Sequence variants of a minibinder against ribosomal protein bS20

The target is the bacterial small ribosomal subunit protein bS20: MATHKSAEKRSRQIEKRRIRNVSIRSKVKTYIKSVLTAIEAKDKEGAQSALQQAIPVIAKAGAKGVYHQKTASRHISRLTRKVNAQVAE

The starting minibinder is the first template: MSKKELAEIRYAALRAYYEAVKDKKSPKIQRYFRKSMNDISDMIDVGSYDDALEDIREAAAVLQ

Every structure and effect reported here is predicted by computation rather than measured.

The predicted binding call for p.Asp55Ser, in binder helix 3, is a loss. Asp55 forms salt bridges with target Arg74 and Arg78, whereas the serine candidate cannot be placed reliably on the target. A short, neutral side chain probably cannot replace the negative charge between these arginines. The template is unchanged.

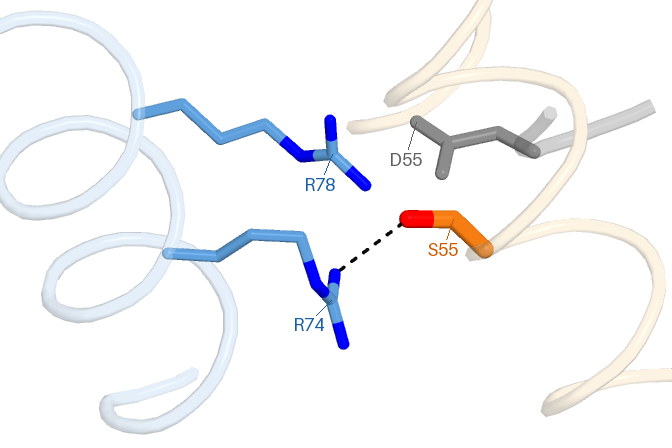
The p.Asp55Ser edit, with the old side chain gray, the new one orange, and target Arg74 and Arg78 blue. Only one of the repeated predictions is pictured each time, with dashes for its possible hydrogen bonds; some don't hold up in repeat predictions, and the text doesn't count them.

For the candidate with p.Asn38Asp and p.Asp39Gln, both in helix 2, the predicted strength of binding grows greatly. Binder position 38 adds a salt bridge to its contact with target Arg25. Gln39 retains the hydrogen bond to target Thr71 and reaches target Tyr67 and His68, bonding to the latter's backbone. Either the added charge or the longer amide could be responsible. Both edits enter the template.

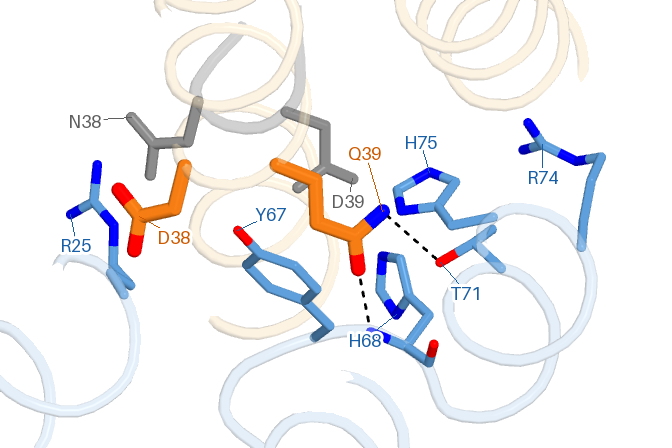
The p.Asn38Asp and p.Asp39Gln edits with target Arg25, Tyr67, His68 and Thr71.

As for p.Asp51Phe with p.Glu54Lys, in helix 3, the binder is predicted to end up binding far worse. In the template, Asp51 pairs with target Arg74 and Arg78, and Glu54 lies against that same Arg74. The candidate has no dependable placement, plausibly because it removes two acids and adds a positive charge opposite a basic surface.

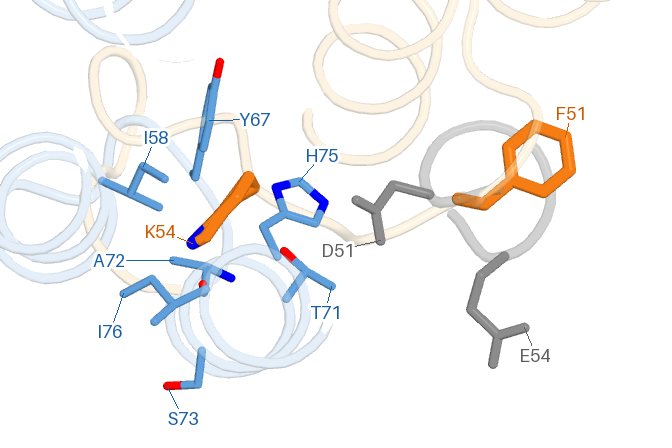
The p.Asp51Phe and p.Glu54Lys edits, overlaid on the template pose, with target Tyr67, Thr71 and His75.

The computed call for p.Lys35Leu with p.Asp38Asn, in helix 2, is a gain in binding. Leu35 gives up the lysine's hydrogen bond to the backbone of target Gly65 but rests against target Gly65, Tyr67 and His68. The restored Asn38 exchanges a salt bridge for hydrogen bonds to target Arg25 and the backbone of target Val66. Nonpolar packing and a neutral amide may both suit this target loop. The candidate becomes the template.

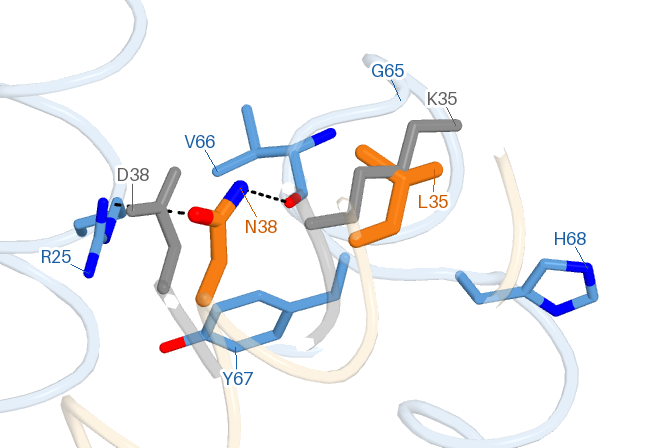
The p.Lys35Leu and p.Asp38Asn edits with target Arg25 and Gly65 through His68.

For the helix 2 pair p.Gln39Thr and p.Asp42Ile, modelled binding strength shrinks sharply. Thr39 still touches target Tyr67 and Thr71 but lacks the glutamine's hydrogen bonds. Ile42 stays beside target Arg25, Lys29 and Tyr67 without the aspartate's salt bridges and hydrogen bond. Packing seems a poor substitute for these polar links, and neither edit is kept.

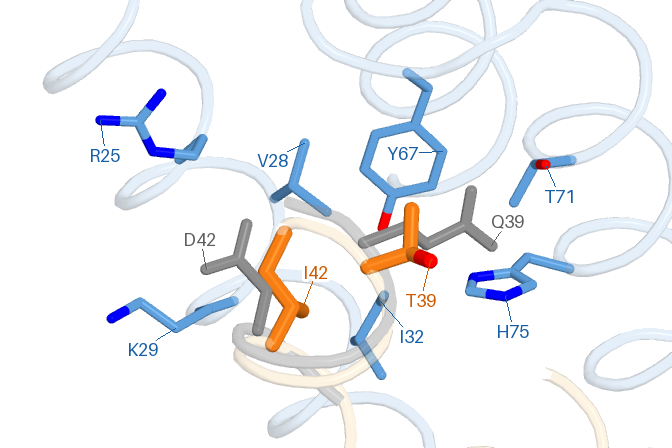
The p.Gln39Thr and p.Asp42Ile edits with target Arg25, Lys29, Tyr67 and Thr71.

With p.Asp55Glu, the binder is expected to end up binding better. The template's Asp55 pairs only with target Arg78, while Glu55 bridges target Arg74 and Arg78 and lies along the latter. The extra methylene appears to bring the same charge within reach of both arginines. The edit joins the template.

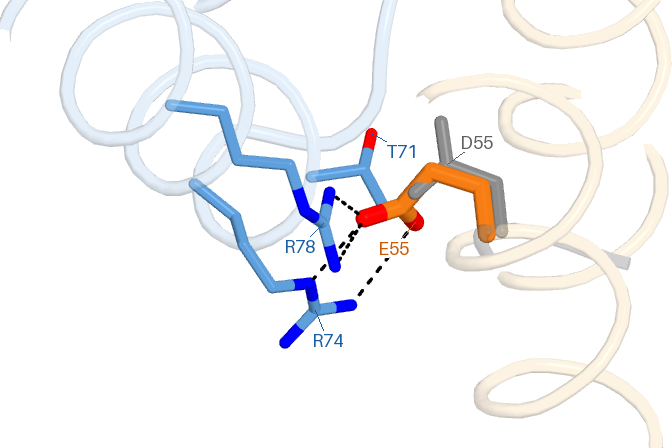
The p.Asp55Glu edit with target Thr71, Arg74 and Arg78.

The predicted binding call for p.Asp42Gln with p.Val46Glu, in helix 2, is a large loss. In the template, Asp42 forms salt bridges with target Arg25 and Lys29, and Val46 touches that lysine. The candidate docks differently, with Gln42 grazing target Leu36 and Glu40, and Glu46 pairing with target Lys82. Moving the negative charge along the helix may disfavor the original arrangement.

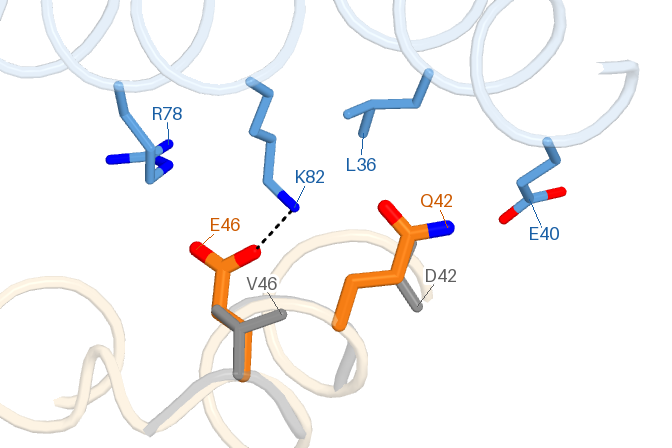
The p.Asp42Gln and p.Val46Glu edits, with the template overlaid on the candidate pose, near target Leu36, Glu40 and Lys82.

For the candidate combining p.Gln39Ile and p.Glu54Phe, computed binding strength falls steeply. Gln39 had hydrogen bonded to target Thr71 and His75, while Glu54 only brushed target Arg78. No reliable complex emerges after the edits. The lost amide is the likelier cause, although the lost acid may contribute.

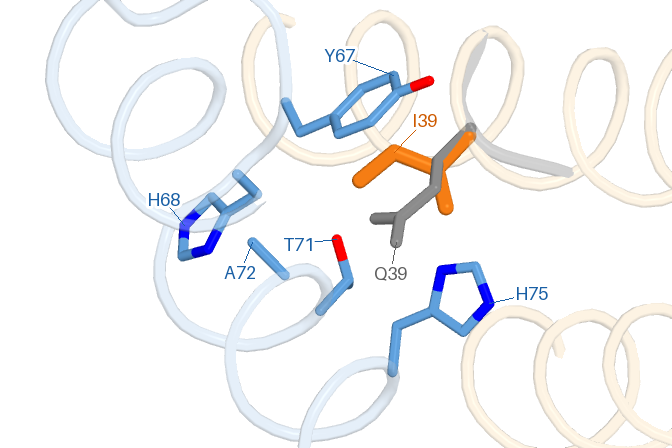
The p.Gln39Ile edit, overlaid on the template pose, with target Tyr67, Thr71 and His75.

As for p.Gln39Asp, which restores the starting residue, the binder ends up binding far worse in the prediction. Asp39 still hydrogen bonds to target Thr71 and His75 but misses the Thr71 backbone, and binder Tyr32 loses contact with that threonine. This single edit isolates the value of glutamine, whose longer side chain can donate a hydrogen bond as a carboxylate cannot.

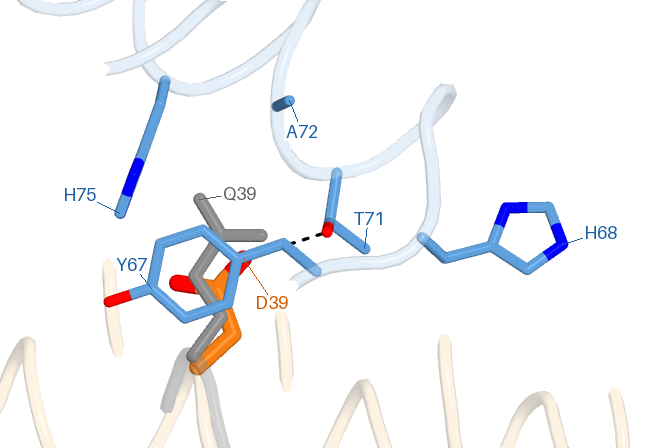
The p.Gln39Asp edit with target Tyr67, Thr71 and His75.

The modelled binding call for p.Leu35Ser with p.Glu58Tyr is a loss. Ser35 bonds to the backbone of target His68 but, of the leucine's packing partners, retains only target Tyr67. In helix 3, Tyr58 lies against target Arg74 as the glutamate did, without the complementary charge. Either change could explain the decline, and the template stands.

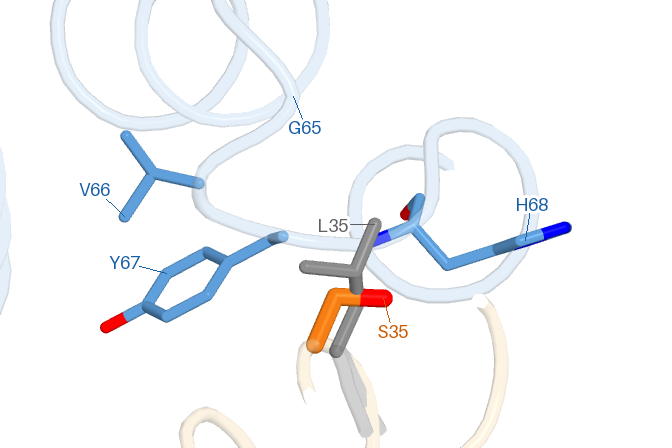
The p.Leu35Ser edit with target Gly65 through His68.

For the helix 2 candidate with p.Arg31Tyr and p.Leu35Lys, expected binding strength shrinks. Tyr31 settles against target His68, which Arg31 only skimmed. Lys35 retains the leucine's loop partners and adds a hydrogen bond to the backbone of target Gly65. The contacts do not explain this result, and the edits are dropped.

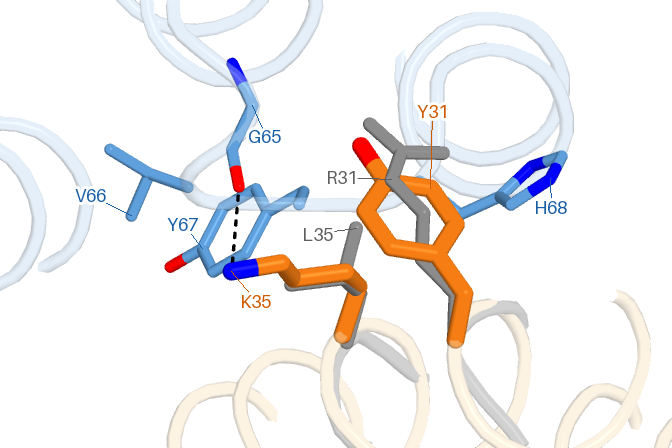
The p.Arg31Tyr and p.Leu35Lys edits with target Gly65 through His68.

With p.Glu54Gln and p.Glu55Trp, the binder is predicted to bind far worse. Glu54 had little contact with the target, but Glu55 bridged target Arg74 and Arg78. The candidate's position on the target is uncertain. Removing two acids from helix 3 probably weakens its attraction to the arginines, and the bulky indole may also fit poorly.

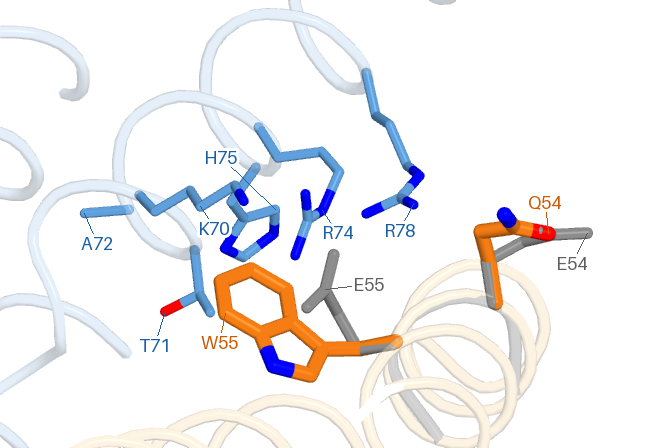
The p.Glu54Gln and p.Glu55Trp edits, overlaid on the template pose, with target Arg74, His75 and Arg78.

The computed binding call for p.Ser48Met, in the loop between binder helices 2 and 3, is a gain. Ser48 hardly reaches target Leu36 and Lys82, whereas Met48 nestles against target Leu36, His75 and Leu79. Its flexible, nonpolar chain appears to cover a largely hydrophobic patch that serine leaves open. The edit is carried into the template.

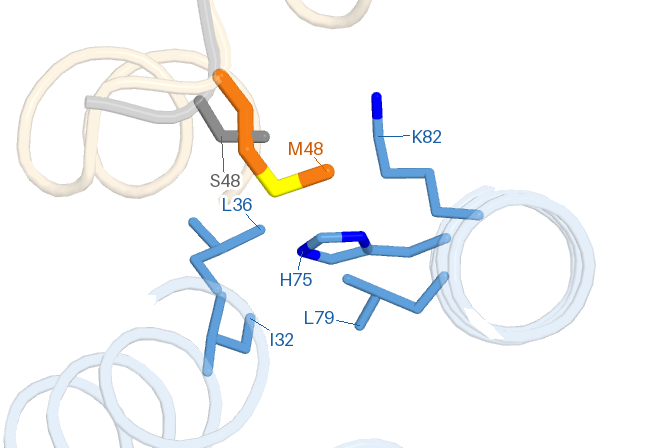
The p.Ser48Met edit with target Leu36, His75, Leu79 and Lys82.

For the candidate with p.Leu35Lys and p.Glu54Lys, predicted binding strength drops greatly. The template's Leu35 sits on the target loop, and its Glu54 now pairs with target Arg78. In the candidate, the binder shifts and neither lysine holds a consistent contact. Repulsion from the positively charged target is a plausible cause.

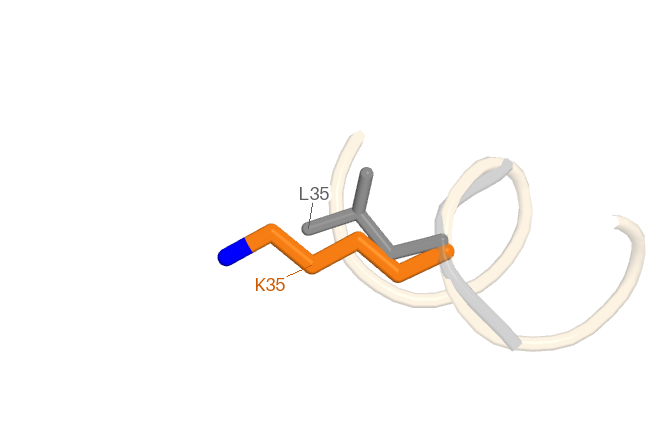
The p.Leu35Lys edit, with the template overlaid on the candidate pose and no target residue near enough to draw.

As for p.Gln39Val, the modelled binder ends up binding far worse. Gln39 lies among target Tyr67, Thr71 and His75 and bonds to the backbone of target Thr71 and Ala72. With valine, no trustworthy binding arrangement is found. This short, branched side chain presumably lacks both the reach and the polarity the site favors.

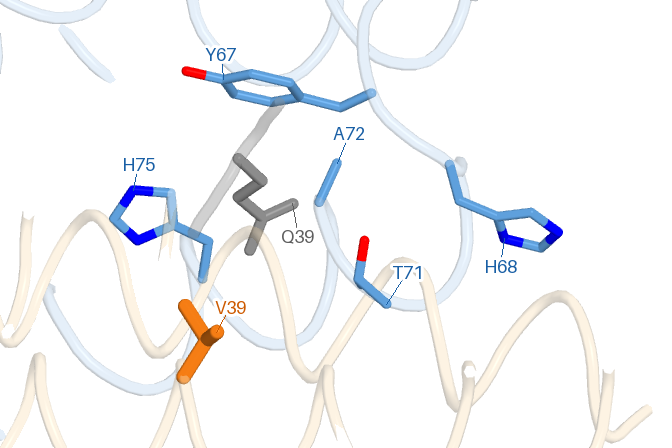
The p.Gln39Val edit, overlaid on the template pose, with target Tyr67, Thr71, Ala72 and His75.

The predicted binding call for p.Gln39Leu is a large loss. Leu39 touches target Tyr67, Thr71 and His75 just as glutamine does, but the hydrogen bonds disappear and the binder shifts. Because leucine is close to glutamine in size, the result suggests that filling this space is insufficient without the amide.

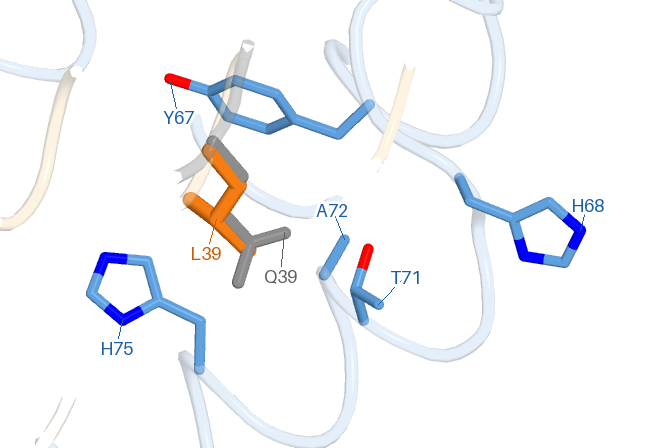
The p.Gln39Leu edit with target Tyr67, Thr71, Ala72 and His75.

For the candidate with p.Leu35Tyr and p.Glu55Asp, computed binding strength shrinks greatly. Tyr35 meets target Val66 in place of target Gly65, Tyr67 and His68. Asp55 retains salt bridges to target Arg74 and Arg78 but no longer lies along the latter. Aspartate already ranked below glutamate here, and the larger ring at binder position 35 may add to the cost.

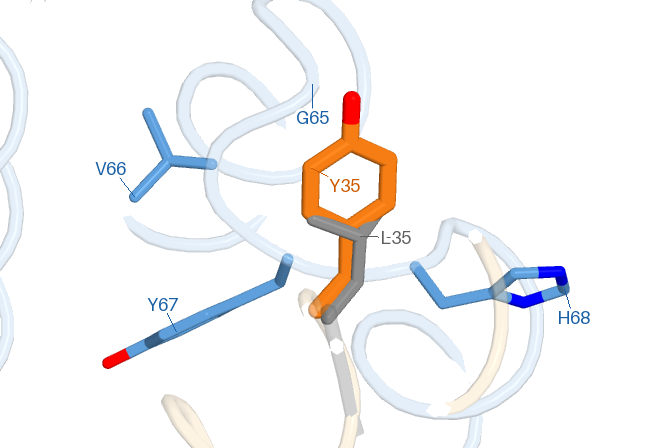
The p.Leu35Tyr edit with target Gly65 through His68.

With p.Asn38Val and p.Met48Trp, the binder is expected to end up binding worse. Trp48 retains the methionine's partners and adds target Ile32 and Arg78. Val38 still touches target Arg25 but loses the hydrogen bonds to it and to the backbone of target Val66. Those losses may outweigh the broader packing, although tryptophan is not tested alone.

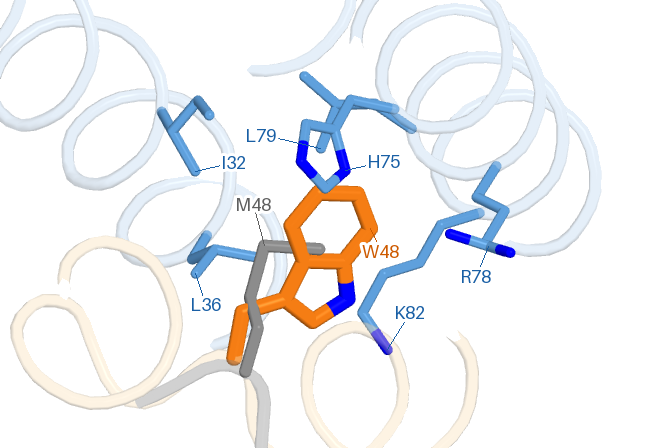
The p.Met48Trp edit with target Ile32, Leu36, His75, Arg78 and Leu79.

The modelled binding call for p.Glu55Val is a large loss. Glu55 bridged target Arg74 and Arg78, while Val55 makes no lasting contact. Binder Glu58 picks up a salt bridge to target Arg74, which apparently does not compensate for the missing acid. The template is retained.

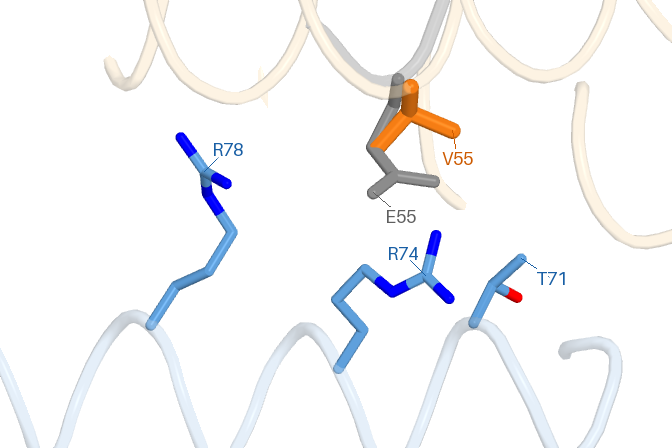
The p.Glu55Val edit with target Thr71, Arg74 and Arg78.

The best design overall carries p.Lys35Leu, p.Asp39Gln, p.Ser48Met and p.Asp55Glu. It has a confidently modelled interface and is predicted to bind far better than the start.

Its sequence is: MSKKELAEIRYAALRAYYEAVKDKKSPKIQRYFRLSMNQISDMIDVGMYDDALEEIREAAAVLQ

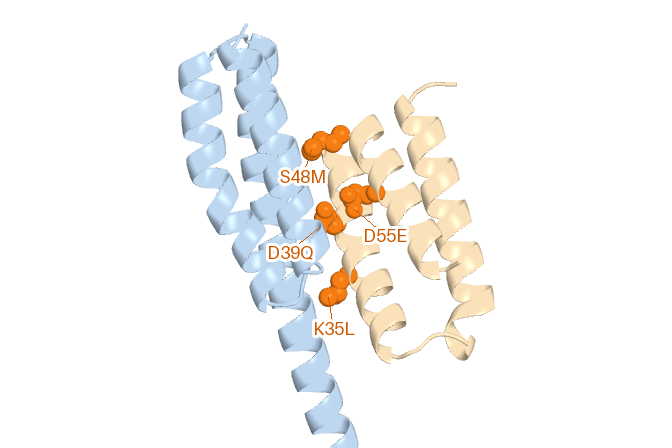
The final complex, with the target pale blue, the binder pale orange and side chains that differ from the start as orange spheres.

Against this target, the predictions favor an acidic binding face combined with specific hydrogen bonds and nonpolar packing. Single edits give the firmest support to three binder positions. Position 39 favors glutamine, which reaches the backbone of target Thr71 and Ala72. Position 55 favors an acid, preferably glutamate, between target Arg74 and Arg78. Position 48 favors methionine over serine against target Leu36, His75 and Leu79.

Evidence for the other binder positions comes from paired edits and is less certain. It favors Leu35 on the target loop from Gly65 to His68, Asn38 and Asp42 facing target Arg25, Val46 beside target Lys29 and Ile32, and Asp51 and Glu54 facing target Arg78. The predictions disfavor replacing the amide of Gln39, stripping acids from helix 3 or position 42, and placing lysines opposite this basic surface. Added contacts alone do not reliably improve predicted binding, particularly when hydrogen bonds or salt bridges are lost along the way.